User: The target is a DUF2634 domain-containing protein from Leptospira.

Target sequence: MRGLLIRNNDTVRENGRLVVIDGIDYYKQRILIAIKTNFQENVYARNVGINWVQIFSEKVSQDRILSELRKVILKDSETVAVTSLEIVEFNRDNRKLSVKFKLISIYGNLTLIEDL

Starting antibody Fv: VH: EVQLQESGAELMKPGASVKISCKATGYDITDNQMEWIKQRPGHSLEWIGEIDPYYGETYYNEKVKGKVTFTADASSNTAYMQLSSLTSEDSAVYYCARTNNVLDYWGQGTTLTVSS VL: DIELTQSPATLSVTPGDSVSLSCRASQSYSDNLHWYQQKSHESPRLLIKYDDELASGIPSRFSGSGSGTDFTLSINSVETEDFGVYFCQQYIKHISTFGGGTKLDIK

Modelled complex:
């Protein structure tokens, strides 16, 4: 699958042309956008998942957070499996959540560490 | 310590319905998906389906369409599988198993015998 | 459409022998083949995950290997507690597929 390179929530241009990416690079971008969009879930769109605004409360367990992230990643048709999904930092006081992902895609394996 | 305790052995007549329970201790069932697996004597393991107890979302093996229903009760931390219109082909051991991309914890199995 | 073929169906060995059990997948995915052990009158237990990673509490005499479509579970110096049935499995998008199993019997 191919699409436009996104940086800072905007398309990227080189020499006046839109930059196109494909394969594992486009897959990686798609996954990261899906996770961050789901994490910043619109309050007005009910029944889209857990309320990500409340993940820093005691009402949402870390295991449920990981299950939600796994569900988002598995919705992508080019994802085969999620082999690891672990929280590497979780701080309720400064609202920090960092996650490490190990994924199997049709293009190969990915390991990602992202601040959400 | 995670444990899955299934309900006891069942002796049923053809045409009846049965409900097998799987009670979890050591974790909240709404944190992970749960699978149900059938094993007839002398046969391999057969996937029946999966439930996400948080949403009640289910996936069934096409071969069991209309025979099987999964439910879960978060307040009792228990998942259920109901089998309807029993035949001798339903005589088997039934397992619940927690998934974290692999089936890491299994119930002890429930033996169902369907005889006239 | 996923299919796992295990061979042999039965393997008879003496304690102390080293053995290899085969699983062939119809589709090639890396880090997606898991192994379970089922002893007589017990539920299955996770043995090897993601082709070659030992599950917690599993003895080091067990190992997994393979790539592409061909996978092997190896037991170095079989012990009496190892007799039973071994299943390979793939998990893809909520669907578990199991092999037919290999029975490890005492000779």

Reply: All structures and effects described here come from a structure prediction model, not from binding measurements.

User: Number each chain sequentially, with H: for heavy, L: for light and no prefix for the target. What does H:E57A do? In CDR-H2, H:E57 forms a salt bridge with K71.

Reply: Computed binding goes down sharply, and the mutant has no reliable docking position. Alanine cannot pair with the helical K71, so this charge pair probably helps anchor the starting design. The edit is dropped.

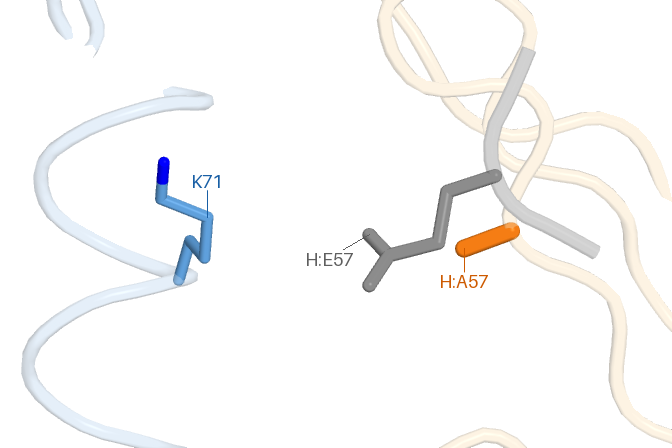
H:E57A is shown near K71, with the old side chain gray, the new one orange and the target blue. Only one of the repeated predictions is pictured each time, with dashes for its possible hydrogen bonds; only those that persist from model to model count as bonds in the text.

User: And H:D52K? This CDR-H2 aspartate pairs with both R64 and K71.

Reply: It is predicted to be highly deleterious, leaving the placement of the antibody uncertain. Lysine puts a positive charge against two others, probably turning attraction into repulsion. The parent sequence keeps H:D52.

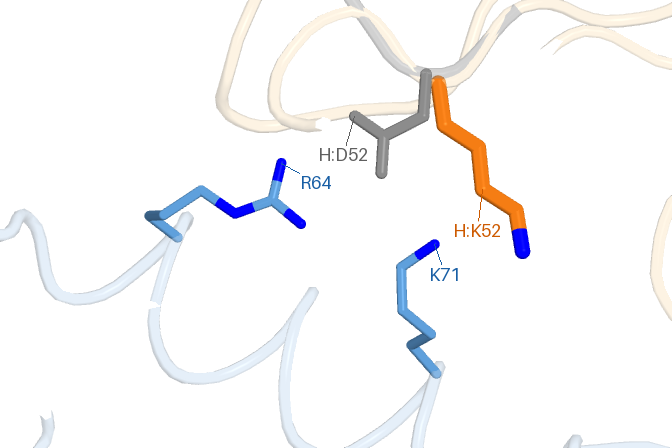
H:D52K, laid onto the parent's pose, is shown with R64 and K71.

User: In CDR-H1, H:D31 hydrogen-bonds to S61 and, through its backbone, to S67. What about H:D31N?

Reply: The edit is predicted to be neutral and is not adopted. Asparagine, similar in size, keeps both bonds, which suggests that the negative charge is dispensable.

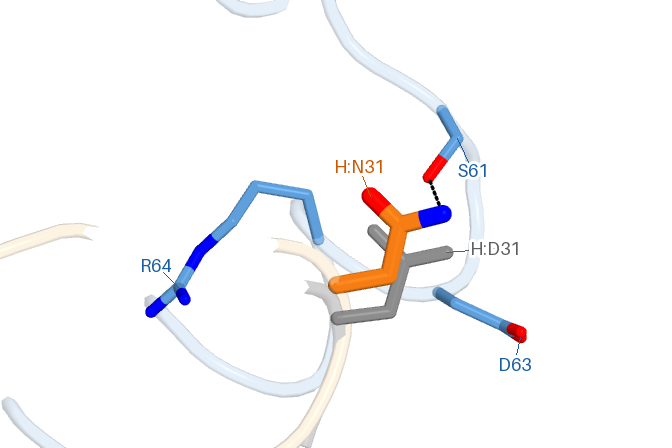
H:D31N is shown with S61, D63 and R64.

User: What if H:N101I is combined with L:K93D? H:N101, in CDR-H3, hydrogen-bonds to R70 and the V82 backbone, while L:K93, in CDR-L3, bonds to the T79 backbone.

Reply: The modelled interaction gets much weaker, with no dependable arrangement of the complex, so neither edit stays. Isoleucine cannot make side-chain hydrogen bonds, and aspartate cannot donate one to a backbone carbonyl as lysine can. Either change could be responsible.

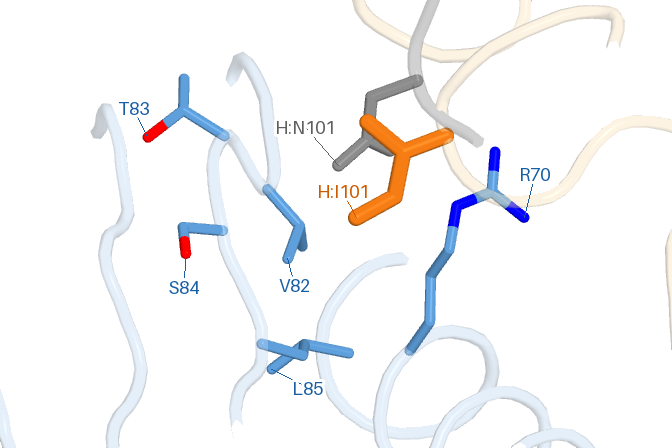
H:N101I is shown with R70, V82, T83, S84 and L85.

User: How do L:Y91Q and L:H94Y fare together? Neither original CDR-L3 residue touches the target consistently.

Reply: They are predicted to strengthen binding, and both enter the parent sequence. L:Y94 packs against L74, while L:Q91 only grazes R70, V80 and A81. Nearby, L:N32 now meets I104 and L:K93 gains a backbone-to-backbone bond with V80, although H:N101 loses its bond to V82. Covering the hydrophobic L74 with a larger ring may help, but the two edits' contributions cannot be separated.

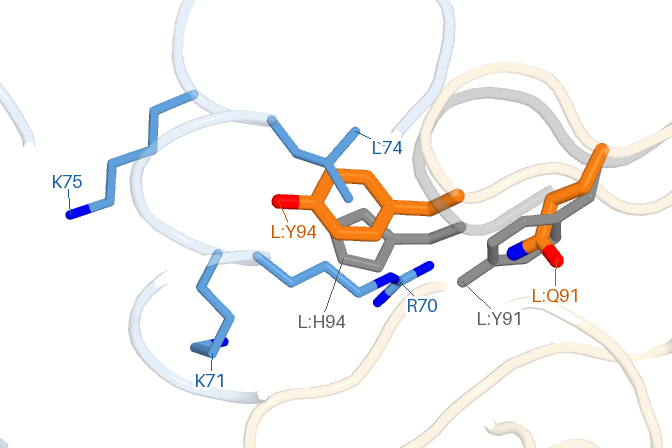
L:H94Y and L:Y91Q are shown with R70, K71, L74 and K75.

User: What about H:I29V with L:D31E? H:I29 in CDR-H1 has no lasting contact, and L:D31 in CDR-L1 just brushes T83, I104 and N109.

Reply: Computed binding goes up, and both edits are carried forward. L:E31 forms a salt bridge with the strand residue K102, plausibly because glutamate reaches one carbon farther. H:V29 still makes no steady contact, yet an indirect effect is possible: H:D31 no longer crowds the like-charged D63, and H:D52 loses its pairing with K71.

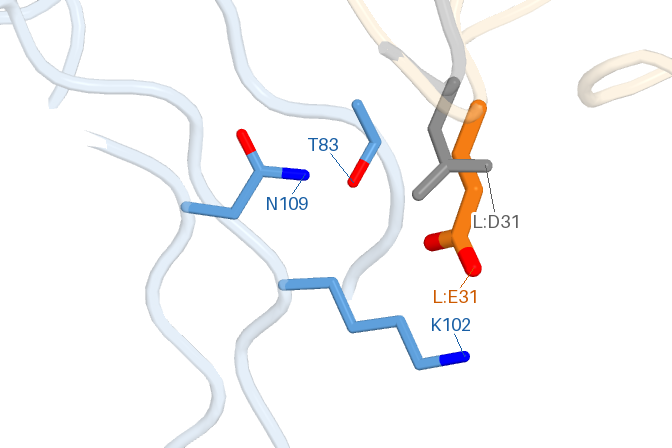
L:D31E is shown with T83, K102 and N109.

User: H:D52 now pairs only with R64. What does H:D52E do?

Reply: It is predicted to weaken binding, so aspartate stays. Glutamate keeps the R64 bridge, but H:E50 loses its bridge to R70, despite new contacts from H:D31 to D63 and from the L:S30 backbone to N109. The longer side chain may disturb the surrounding charge network, so the same charge seems not to be enough.

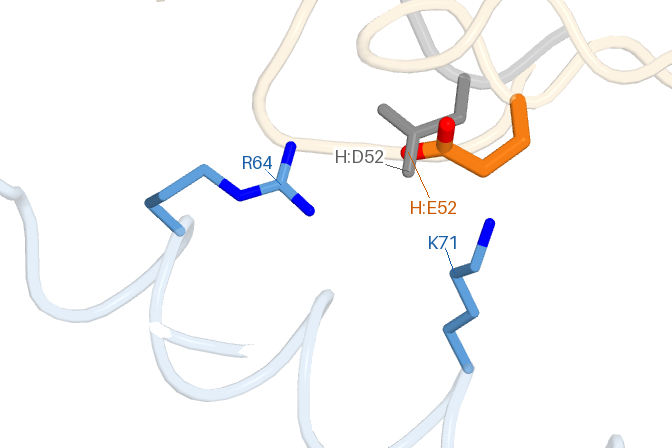
H:D52E is shown with R64 and K71.

User: Consider H:T30S with H:Y55F. The H:T30 backbone bonds to R64, while H:Y55 in CDR-H2 lies against G49, E68 and K71 and hydrogen-bonds to E68.

Reply: The modelled interaction gets weaker, and the pair is discarded. H:S30 keeps the backbone bond, but H:F55 touches only G49. H:D52 regains K71 while coming close to the like-charged E68. Losing the tyrosine hydroxyl that bonds to E68 is the likelier cause, though the serine may contribute.

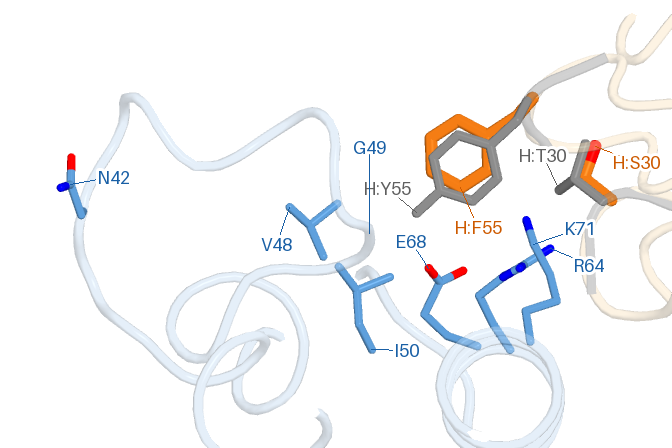
H:Y55F and H:T30S are shown with N42, V48, G49, I50, R64, E68 and K71.

User: And H:D31M with H:Y55N? H:D31 bonds to S61 and S67 and rests on R64, and H:Y55 has its contacts with G49, E68 and K71.

Reply: This mutant is predicted to be severely damaging and is set aside. H:M31 touches D63 instead of its former partners, and H:N55 scarcely reaches K71. The H:E50–R70 and L:E31–K102 bridges vanish, as does L:Y29 packing on I104, suggesting a broad shift. Asparagine is probably too small to replace the ring, but methionine may share the blame.

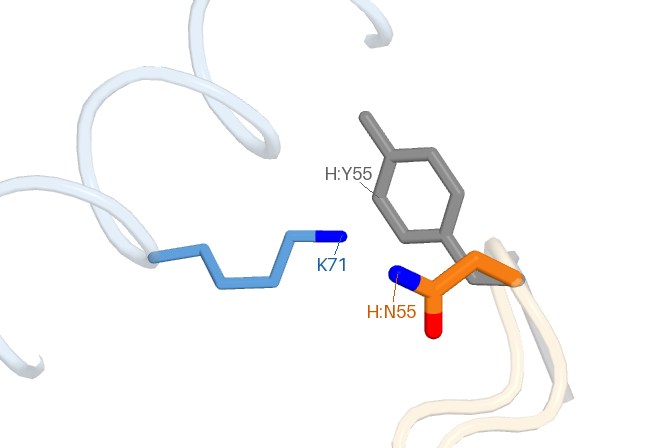
H:Y55N is shown with K71, with the parent laid onto the mutant's pose.

User: H:N101 now sits only loosely against R70 and the stretch from V82 to L85. What happens with H:N101Y?

Reply: It is predicted to be tolerated, with no clear gain, so the parent sequence stands. Tyrosine packs against those same residues and hydrogen-bonds to the L66 backbone, and the L:S30 backbone bonds to N109. There appears to be room for a ring, but the contacts do not explain why filling it brings no benefit.

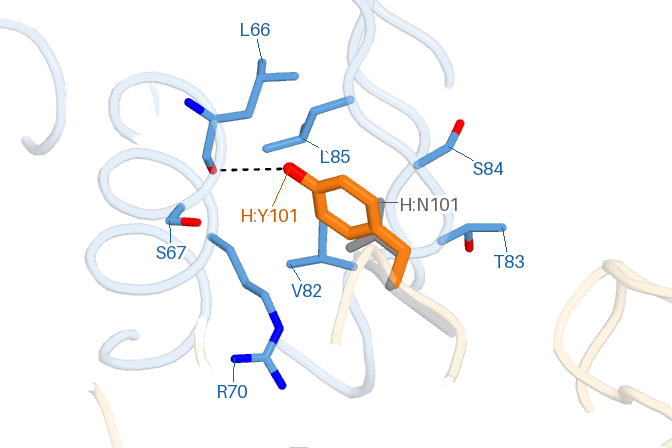
H:N101Y is shown with L66, S67, R70, V82, T83, S84 and L85.

User: In CDR-L1, L:Y29 lies on V80 and I104, and L:S30 hydrogen-bonds to N109. What do L:Y29R and L:S30K do?

Reply: Computed binding goes down, and neither is kept. L:R29 holds on to I104 but loses V80, while L:K30 only skims I104 and N109, without the hydrogen bond. Two long, positive side chains probably suit this largely hydrophobic strand surface less well than a ring and a small hydroxyl group.

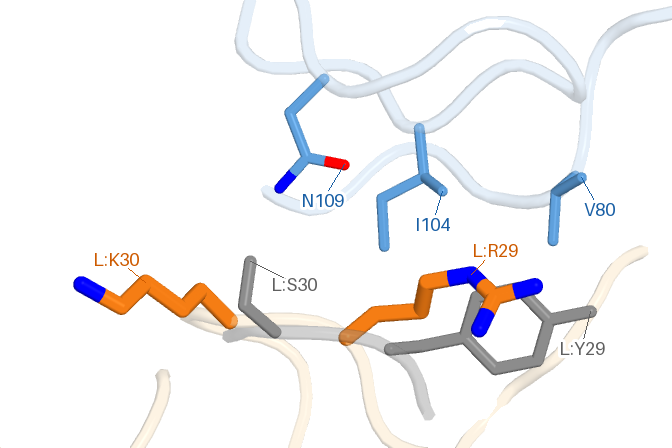
L:Y29R and L:S30K are shown with V80, I104 and N109.

User: L:I92 in CDR-L3 also rests on V80. What about L:I92V?

Reply: The modelled interaction is about the same, and isoleucine remains. Valine still reaches V80, so the extra carbon seems unnecessary for this hydrophobic contact.

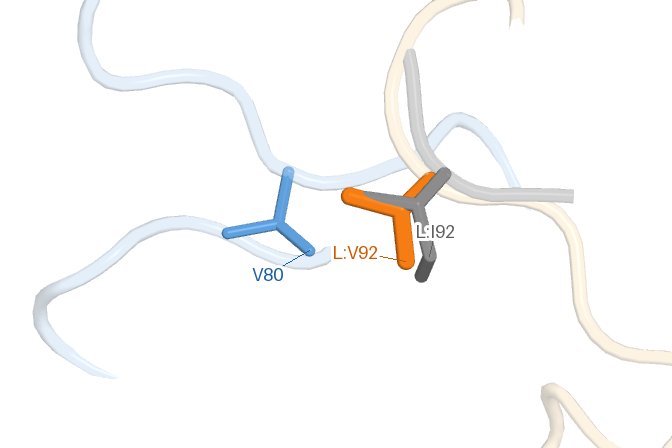
L:I92V is shown with V80.

User: How does H:T99W fare? This CDR-H3 threonine has no regular contact with the target.

Reply: The edit is predicted to be beneficial and joins the parent sequence. Tryptophan packs against R70, where its broad ring may offer a good surface for the long, positive side chain. H:N32 also gains a hydrogen bond to D63, H:D31 a backbone-to-backbone bond with R64, and H:N101 packing on S84. The H:E57–K71 bridge is lost, so that pairing appears less important in this setting.

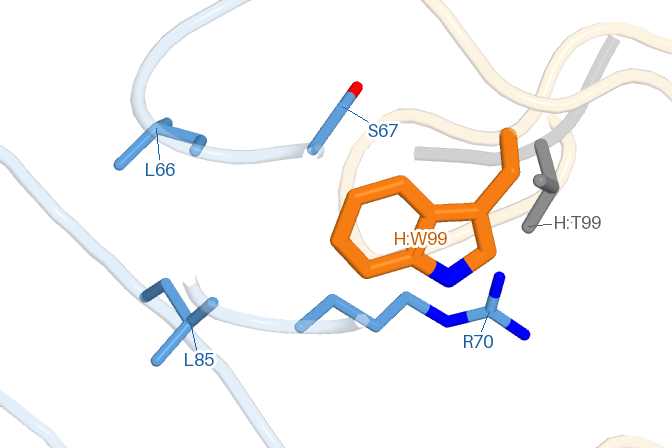
H:T99W is shown with L66, S67, R70 and L85.

User: What about H:D31Q plus L:Y94P? H:D31 contacts S61, R64 and S67, and L:Y94 covers L74.

Reply: Computed binding falls steeply, and both edits are dropped. H:Q31 keeps the aspartate's hydrogen bonds, whereas L:P94 hardly reaches R70 or L74. H:Q33 trades its bond to R70 for one to S67, H:Y55 loses a bond to the I50 backbone, and L:K93 stops packing on T79. Renewed bridges from H:D52 and H:E57 to K71 do not compensate. Proline is the likelier cause, since it removes the ring and constrains the loop, but its effect is not isolated.

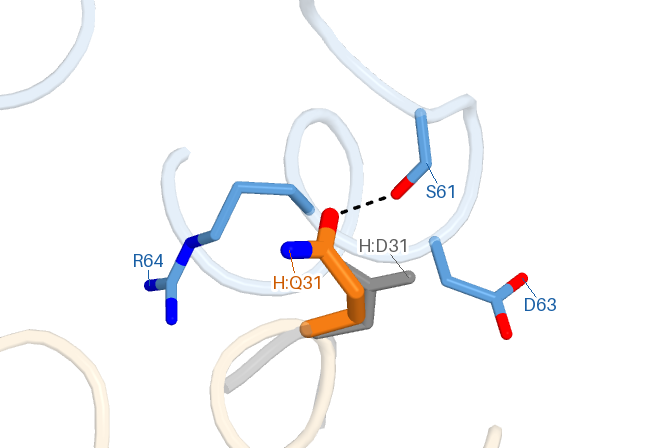
H:D31Q is shown with S61, D63 and R64.

User: And H:D52P with L:K93L? H:D52 pairs with R64. L:K93 bonds to the backbones of L74, D76 and T79, packs on T79 and shares a backbone bond with V80.

Reply: The combination is predicted to weaken binding greatly, and no trustworthy complex emerges. Proline removes the charge facing R64, and leucine lacks the amino group that can bond to several carbonyls at the end of the target's helix. Either loss might be enough, and the parent sequence is unchanged.

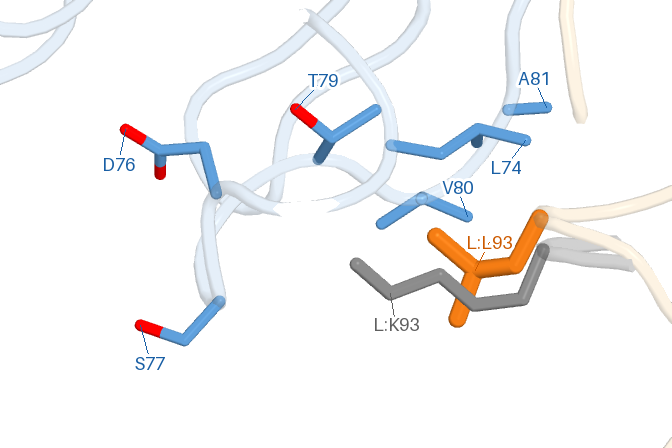
L:K93L, laid onto the parent's pose, is shown with L74, D76, S77, T79, V80 and A81.

User: What does H:D31A do alone? The aspartate bonds to S61, rests on R64, and uses its backbone to bond to R64 and S67.

Reply: It is predicted to be neutral and is not taken up. Alanine gives up the S61 bond and R64 packing but keeps both backbone bonds. Elsewhere, H:E57 regains K71 and L:K93 loses its packing on T79. Together with the asparagine result, this suggests that the backbone matters more here than the side chain.

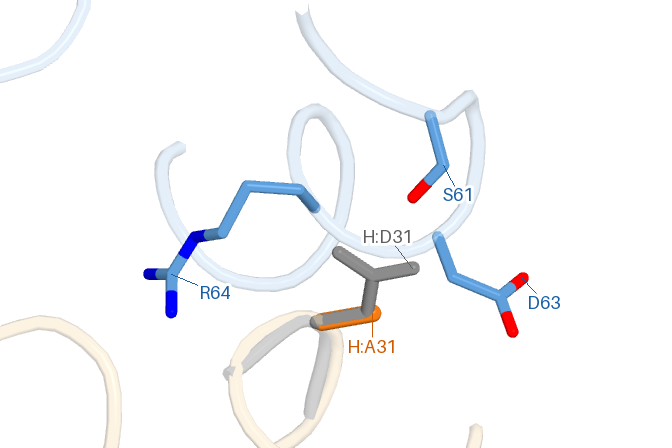
H:D31A is shown with S61, D63 and R64.

User: H:N101 now packs against S84 and L85 and bonds to the L85 backbone. What about H:N101M?

Reply: Computed binding is essentially unchanged, so asparagine stays. Methionine lies against L66, S84 and L85 without the hydrogen bond, while the H:N32–D63 bond and L:Y50 packing on T83 disappear. Added hydrophobic contact may roughly offset these losses.

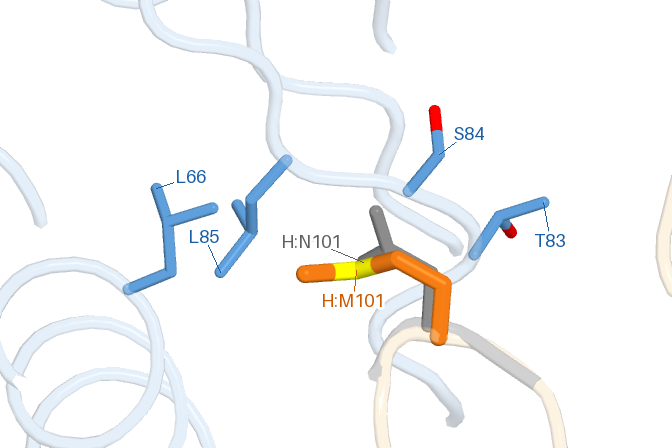
H:N101M is shown with L66, T83, S84 and L85.

User: Which design is best overall?

Reply: It is the parent sequence carrying H:I29V, H:T99W, L:D31E, L:Y91Q and L:H94Y. Its predicted binding is far stronger than the starting design's, and its interface is modelled with confidence.

Final sequence: VH: EVQLQESGAELMKPGASVKISCKATGYDVTDNQMEWIKQRPGHSLEWIGEIDPYYGETYYNEKVKGKVTFTADASSNTAYMQLSSLTSEDSAVYYCARWNNVLDYWGQGTTLTVSS VL: DIELTQSPATLSVTPGDSVSLSCRASQSYSENLHWYQQKSHESPRLLIKYDDELASGIPSRFSGSGSGTDFTLSINSVETEDFGVYFCQQQIKYISTFGGGTKLDIK

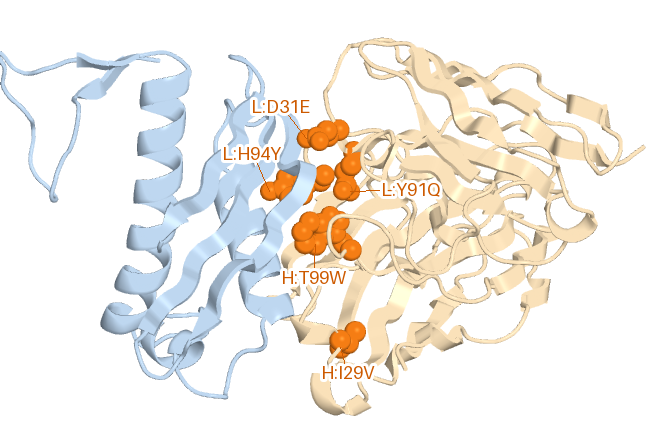
The final complex is shown with the target pale blue, the binder pale orange and the changed side chains as orange spheres.

User: What does this target want from a binder?

Reply: Along the charged helix, the predictions favor acidic and aromatic partners: a short aspartate at H:52 for R64, and H:E50 and a tryptophan at H:99 for R70. H:R98 pairs with D63, and H:Y55 offers both a ring and a hydroxyl to E68. H:E57 is worth keeping, since removing it is predicted to be very damaging in the starting design, although its bridge to K71 later comes and goes.

On the light chain, they favor hydrophobic cover from L:Y94 on L74, L:Y29 on V80 and I104, and isoleucine or valine at L:92 on V80. They also favor a glutamate at L:31 reaching K102 and a lysine at L:93 bonding to the backbone from L74 to T79. Apart from L:92, these light-chain preferences rest on paired edits and are less certain, as is the one for H:Y55.

There is more freedom at H:31, which tolerates asparagine or alanine, and at H:101, which tolerates tyrosine or methionine. The predictions argue against reversing the charge or lengthening the side chain at H:52 and, more tentatively, against replacing H:Y55, L:K93 or L:Y94, or placing positive residues at both L:29 and L:30.